# Sequence changes in a minibinder against a YCII-related protein

The target was a bacterial YCII-related domain-containing protein.

Target sequence: MHALAKRLTTEEIKRAWMGWFTKYGDKFTDSGNPFMPGKEVTSAEVKDLPHDKNAITGYSIIKAESMDEALKIAQDCPMITSMRVYEAATM

Starting binder sequence: GEKDFSLPFKDKEFVIFINGAKAFGTGNPDFDFDDENIFIFFIDGKFYVLRDDEEYIFEADYSKSVKENIKEVVKKVLSR

All structures and outcomes below are predictions from a structural model, plausible but never measured.

## The first strand and the loop after the third

The first step was K12A, in the binder's first strand. It ranked about the same as the starting design, which was retained. Like lysine, alanine made a backbone hydrogen bond with target A64 and lay against target E87, so neither contact required the long, charged side chain.

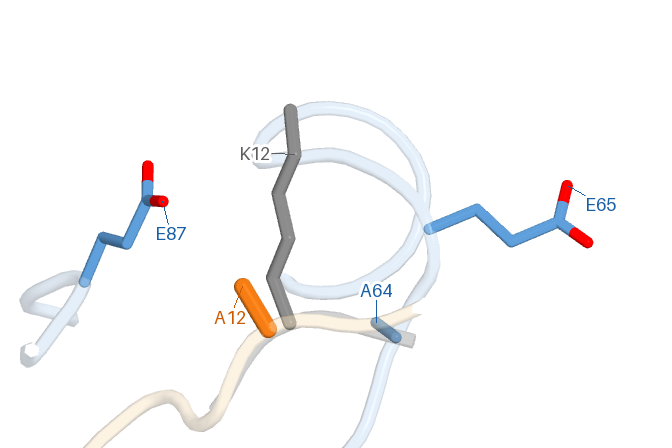
Binder swap K12A near target A64, E65 and E87, with the old side chain in gray, the new one in orange and target residues in blue. Each close-up shows one of several predicted models, with close polar atoms joined by dashes; the text follows the consensus of the predictions, so the two can differ.

The next step combined I16G and I18L in the first strand with F42L in the third. The variant ranked worse, could not be placed reliably on the target and was dropped. Binder I16 had rested on target I62, M83 and V85, binder I18 on target G58, Y59 and M83, and binder F42 on target P34, F35, M36 and H51. Glycine removes a hydrophobic side chain and favors strands less than isoleucine does, making I16G a plausible but unproven cause.

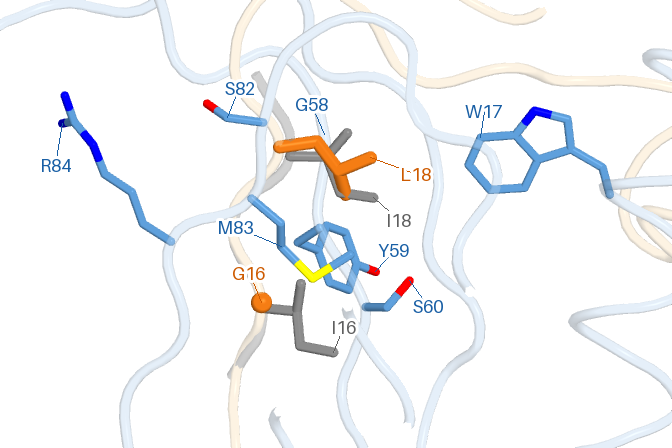
Binder swaps I18L and I16G near target W17, G58, Y59, S60 and M83.

G45E, in the loop after the third strand, left the ranking essentially unchanged and was not kept. The glycine had only grazed target H51, and the glutamate found no lasting partner.

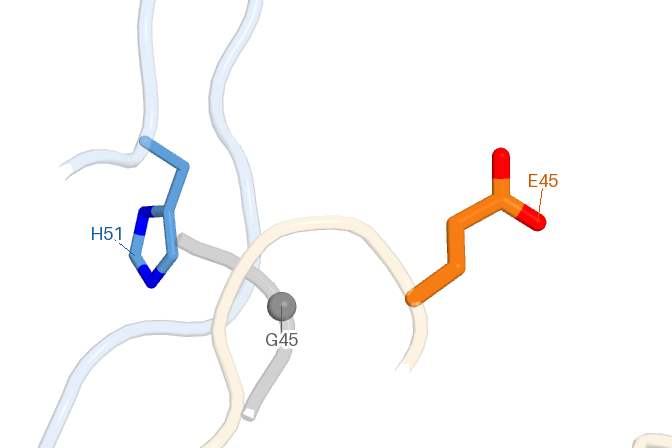
Binder swap G45E beside target H51.

With N19S at the end of the first strand and A60V in a loop, the design was expected to bind about as well as before. Asparagine had formed hydrogen bonds with target S82 and the backbone of target N54. Serine preserved the backbone pairing with S82 and bonded to target R84, apparently an even trade. Binder position 60 made no consistent target contact with either side chain, and neither swap was retained.

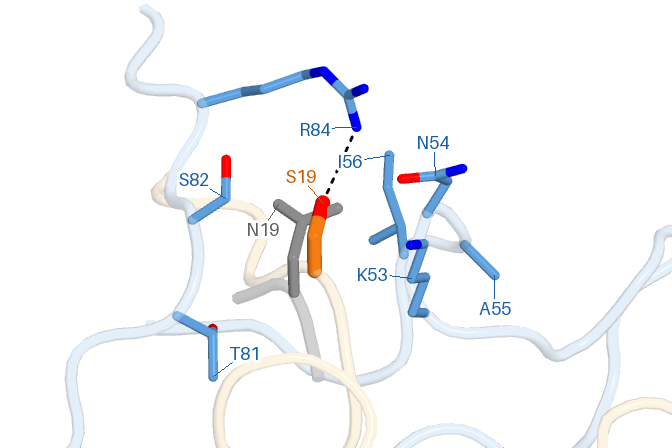
Binder swap N19S near target N54, A55, S82 and R84.

I18R in the first strand, together with V66Y and K67H in the helix, was computed to be neutral. The arginine maintained backbone pairing with target T57 and G58, reached target W17 and I80, and added hydrogen bonds to target S60 and the Y59 backbone. However, the binder shifted, and its Y66 lost the contacts valine had made with target P34 and M36. Gains and losses may have cancelled, and the starting design stayed in place.

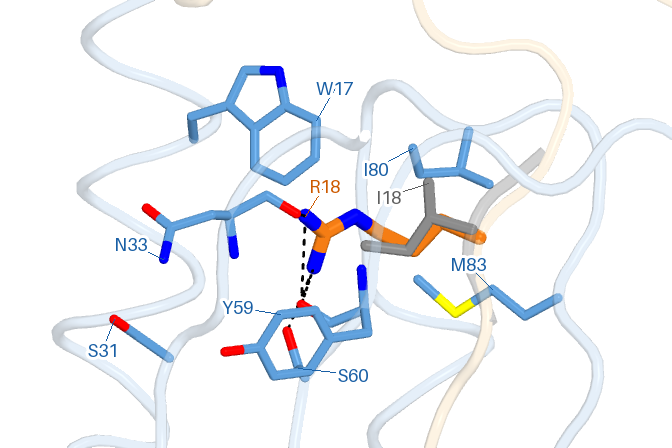
Binder swap I18R among target W17, Y59, S60, I80 and M83.

The following step made D11R in the loop before the first strand, E13T within that strand and F41W in the third. The modelled interaction was about as strong as before, and the swaps were set aside. Binder D11 had been near the like-charged target E65, but R11 met a similar repulsion at target K27. Binder T13 bonded to target K63 in place of T29, while binder W41 gave up the contact with target I13.

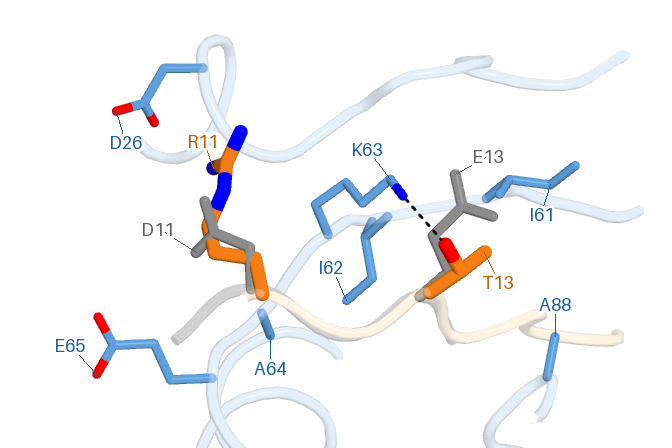
Binder swaps E13T and D11R near target I61, K63, E65 and A88.

## The second strand and its neighbors

N19S was then combined with K22F in the second strand and G45H in the loop after the third. The modelled interface improved, and this became the best design so far. Binder K22 had made hydrogen bonds to target S60 and the S31 backbone. Phenylalanine gave these up and lay across target G32, N33, P34 and G58, where glycines and a proline offer a surface suited to a flat ring.

Binder H45 settled against target P37 and H51 and bonded to H51 through its backbone, while binder S19 again bonded to target R84. Because the earlier step containing N19S had been neutral, the new rings were the likelier source of the gain, although neither was tested alone.

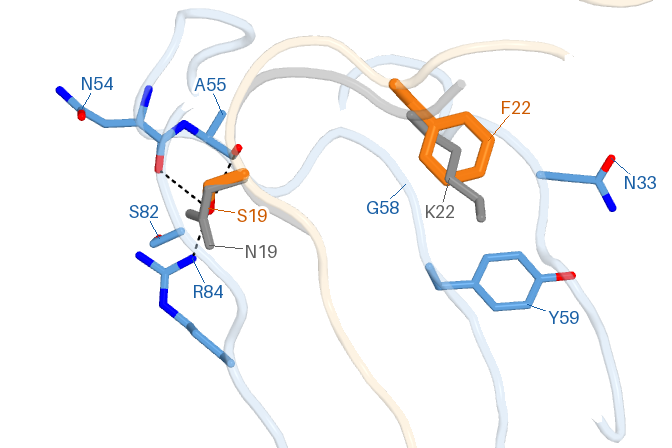
Binder swaps N19S and K22F near target N33, N54, G58, S82 and R84.

On this new background, E13K in the first strand made no appreciable difference to the ranking and was not adopted. Lysine lost the hydrogen bond to target T29 but stayed against target I61 and remained paired with the backbone of target A88. Here the pairing seemed to matter more than the charge.

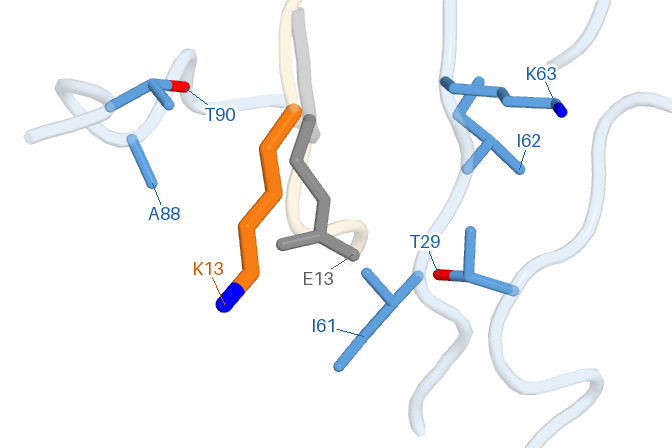
Binder swap E13K near target T29, I61 and A88.

A23L, in the second strand, also ranked level with the best design so far. Alanine had touched target W17, whereas leucine met target P34, and neighboring binder F22 lost its contact with target G58. The larger side chain rearranged contacts without evident benefit, and alanine was retained.

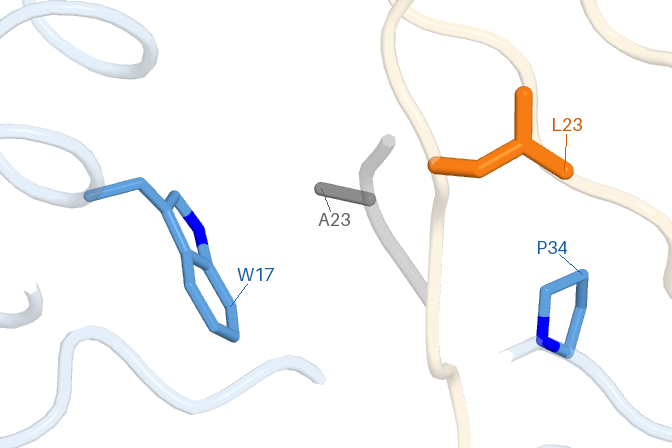
Binder swap A23L with target W17 and P34.

S19W at the end of the first strand and F42R in the third were together computed to be unfavorable, and both were discarded. No dependable bound arrangement emerged. Binder S19 had bonded to target N54, A55, S82 and R84, in a polar site that may have been too tight for tryptophan. Arginine also introduced a charge where binder F42 had lain against target M36 and H51, so either swap could have been responsible.

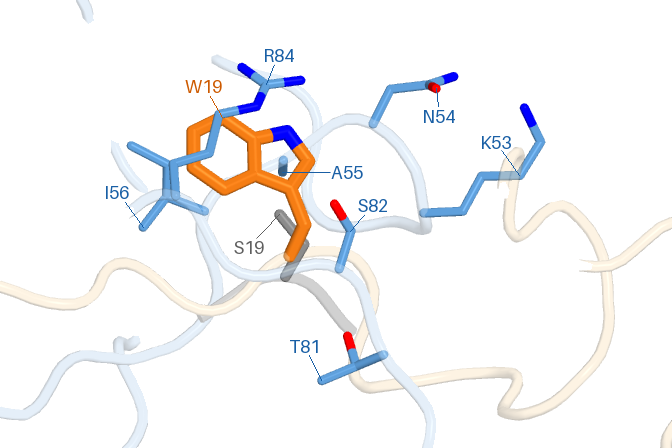
Binder swap S19W near target N54, A55, S82 and R84.

## The fourth and fifth strands and the first-strand core

E55F, in the fifth strand, left the modelled interaction much as it was and was not kept. Glutamate had brushed target R7, and phenylalanine only skimmed target I13, probably burying too little of its ring to matter.

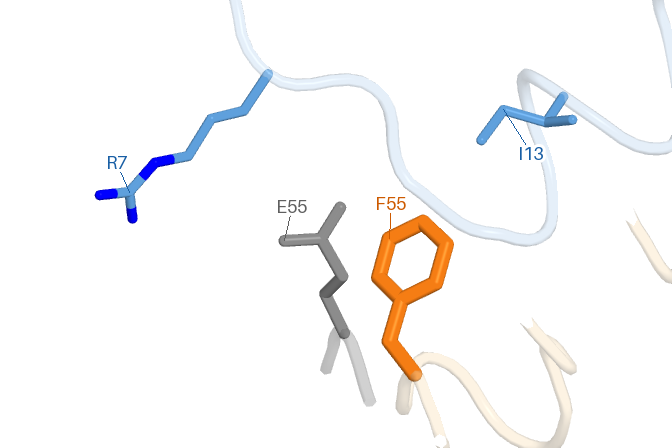
Binder swap E55F with target R7 and I13.

The next variant carried P8I in a loop, I16E in the first strand and E55K in the fifth. It was expected to be a far weaker binder and was rejected, with its position on the target left uncertain. Binder P8 and E55 had made little or no target contact, whereas binder I16 had sat against the hydrophobic target residues I62, M83 and V85. The cost of burying a charge there was the likeliest explanation. This agreed with the step containing I16G, though neither step isolated the position.

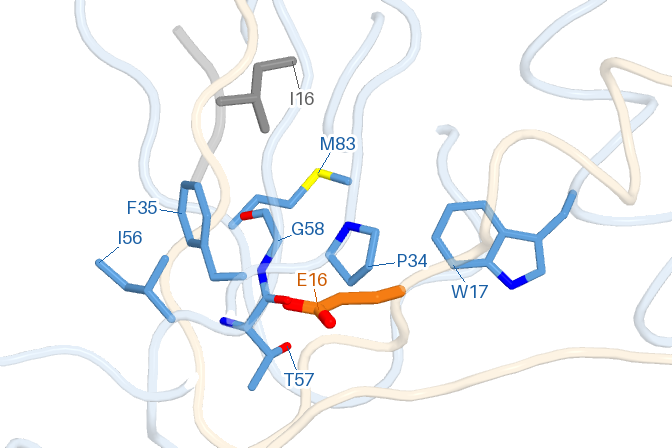
Binder swap I16E, with the variant overlaid on the earlier design's pose, near target F35, I56, G58 and M83.

R51F, a single swap in the fourth strand, ranked better and was carried forward. Neither side chain made a persistent target contact, so direct packing did not explain the gain. Elsewhere, binder N28 acquired a hydrogen bond to target N33 and binder F41 reached target W17, while binder S19 lost its bond to target A55. The effect may have been indirect, through the way the binder's own sheet settled.

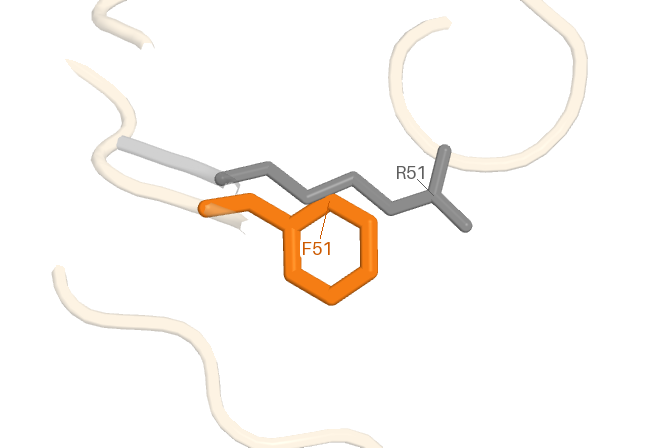
Binder swap R51F, with the old binder overlaid on the new pose and no target residue close enough to be drawn.

## Side chains across the first three strands

K12A was tried again in the first strand, now on the design containing F51. This time the modelled interaction got weaker, and lysine stayed. The backbone bond with target A64 and the contact with target E87 both survived, as they had before, so the local contacts did not account for the different outcome.

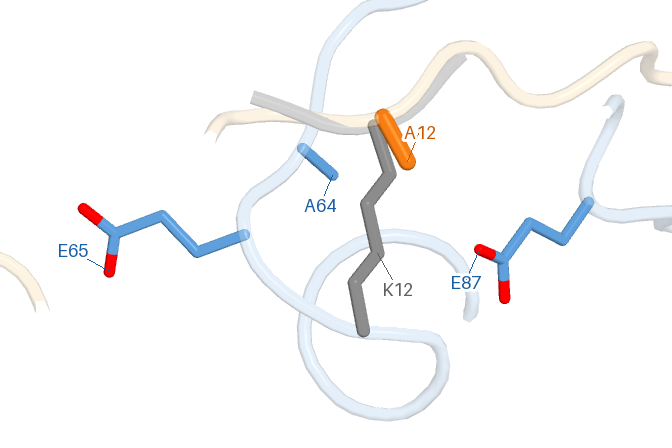
Binder swap K12A beside target A64, E65 and E87.

S19N, A21K and F22K together altered the turn between the first two strands and its flanks. The modelled interface deteriorated sharply, and the variant was dropped. Binder K22 reached target W17 and the S31 backbone but lost the ring's contacts with target G32, N33, P34 and G58. Binder A21 had fitted against target I80, whereas K21 only grazed target W17, T57 and M79. Binder N19 lacked serine's bond to target R84. Replacing close nonpolar contacts with adjacent positive charges probably contributed, but the individual effects could not be separated.

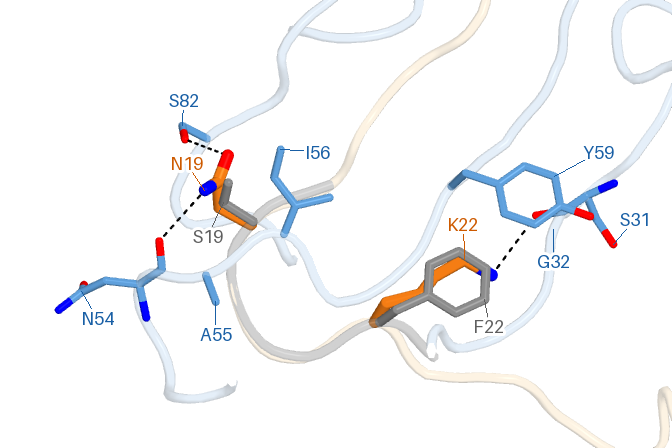
Binder swaps S19N and F22K near target S31, G32, N54, A55 and S82.

A23L was repeated alone in the second strand and ranked worse, so alanine was kept. Leucine touched target M79 instead of W17. Binder F41 also lost target W17, and binder N28 and D30 lost their hydrogen bonds to target N33. Leucine had left W17 without penalty in the earlier step, so these wider disturbances were the more plausible cause.

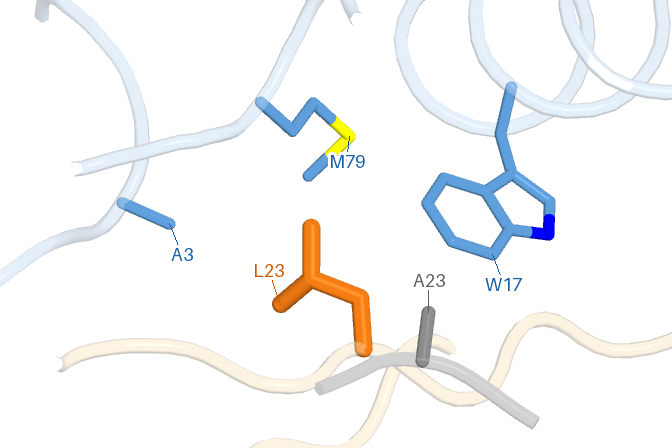
Binder swap A23L with target A3, W17 and M79.

Pairing E13K with A23L gave a design expected to be a weaker binder, and it was not retained. Binder K13 lost the bond to target T29, binder L23 left target W17 for a marginal contact with target P34, and binder G20 lost its backbone pairing with target A55. Since A23L alone had been unfavorable on this background, the result did not show that E13K added any harm.

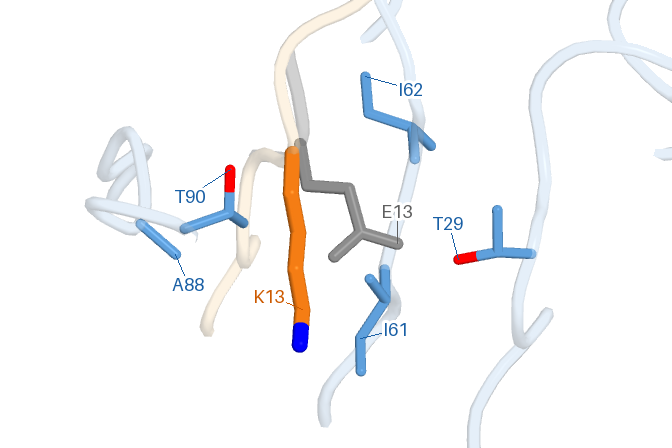
Binder swap E13K near target T29, I61, A88 and T90.

F24L in the second strand, I43L in the third and K64I in a loop were jointly computed to be unfavorable and were set aside. Binder L24 still met target P34, binder L43 kept target K53 but lost D52, and binder position 64 had no regular target partner before or after. The bonds from binder N28 and D30 to target N33 again disappeared. Changes in hydrophobic shape may therefore have disturbed the fit beyond the swapped positions.

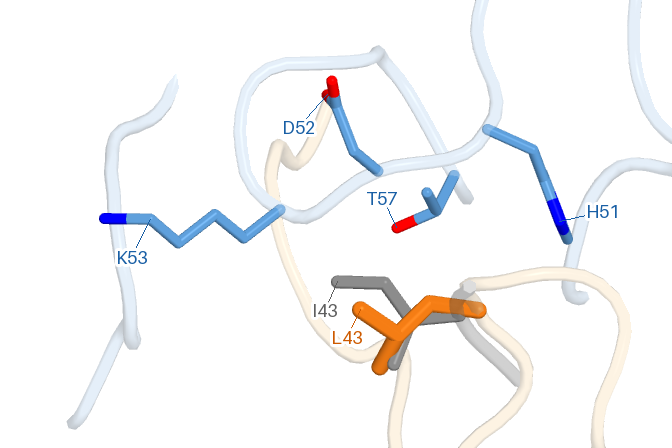
Binder swap I43L near target H51, D52 and K53.

D34P in the loop before the third strand was combined with F41L within that strand. The modelled interaction got stronger, and both swaps were kept. Leucine held the contact with target I13 but no longer touched target W17, which now met binder I18. The backbones of binder I18 and A21 also gained hydrogen bonds to target T57. The smaller side chain may have made room around W17, while the proline, which had no stable target contact, may have stiffened its loop. Neither swap could be credited alone.

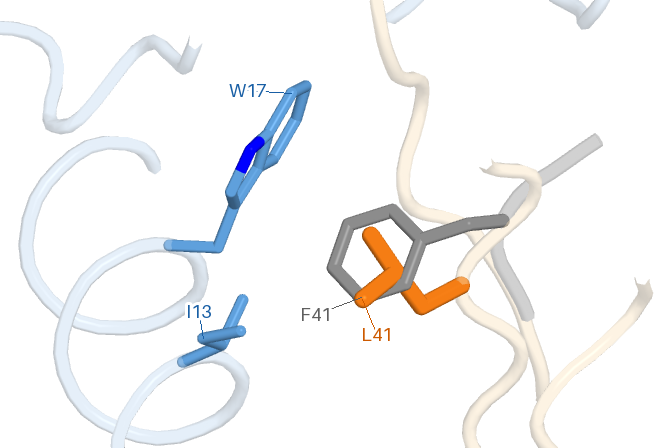
Binder swap F41L with target I13 and W17.

## The interface as a whole

The best design overall carried N19S, K22F, D34P, F41L, G45H and R51F. It ranked far better than the starting design, and its interface was predicted with confidence.

Final binder sequence: GEKDFSLPFKDKEFVIFISGAFAFGTGNPDFDFPDENIFILFIDHKFYVLFDDEEYIFEADYSKSVKENIKEVVKKVLSR

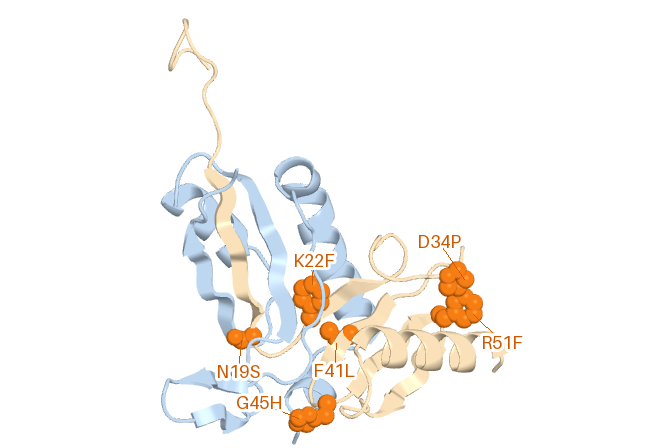
The whole final complex, with the target in pale blue, the binder in pale orange and side chains that differ from the start as orange spheres.

The predictions favored a binder whose residues 12 to 20 paired through the backbone with two target segments, K53 to A64 and S82 to A88. Hydrophobic side chains accompanied that pairing: binder F14 against target M67, A70 and V85, binder I16 against target I62, M83 and V85, and binder F17 against target F35, I56 and Y86. Of these, F14 and F17 were never varied. Binder I18 met target W17 and M83, although arginine was tolerated there in one combination.

Around the turn, the favored pattern was a small polar residue at binder position 19, alanines at 21 and 23 facing target I80 and W17, and an aromatic ring at 22 over target G32 to P34 and G58. Binder N28 and D30 added hydrogen bonds to target N33, binder L41 covered target I13, and binder H45 engaged target H51. Phenylalanine was preferred to arginine at binder position 51 despite making no steady contact.

The predictions argued against glycine or an acidic residue at binder position 16, tryptophan at 19, paired lysines at 21 and 22, and leucine or arginine at 42, although all of that evidence came from combined swaps. They also favored keeping binder K12 and A23, where single swaps that had been neutral on earlier designs became unfavorable on a later one.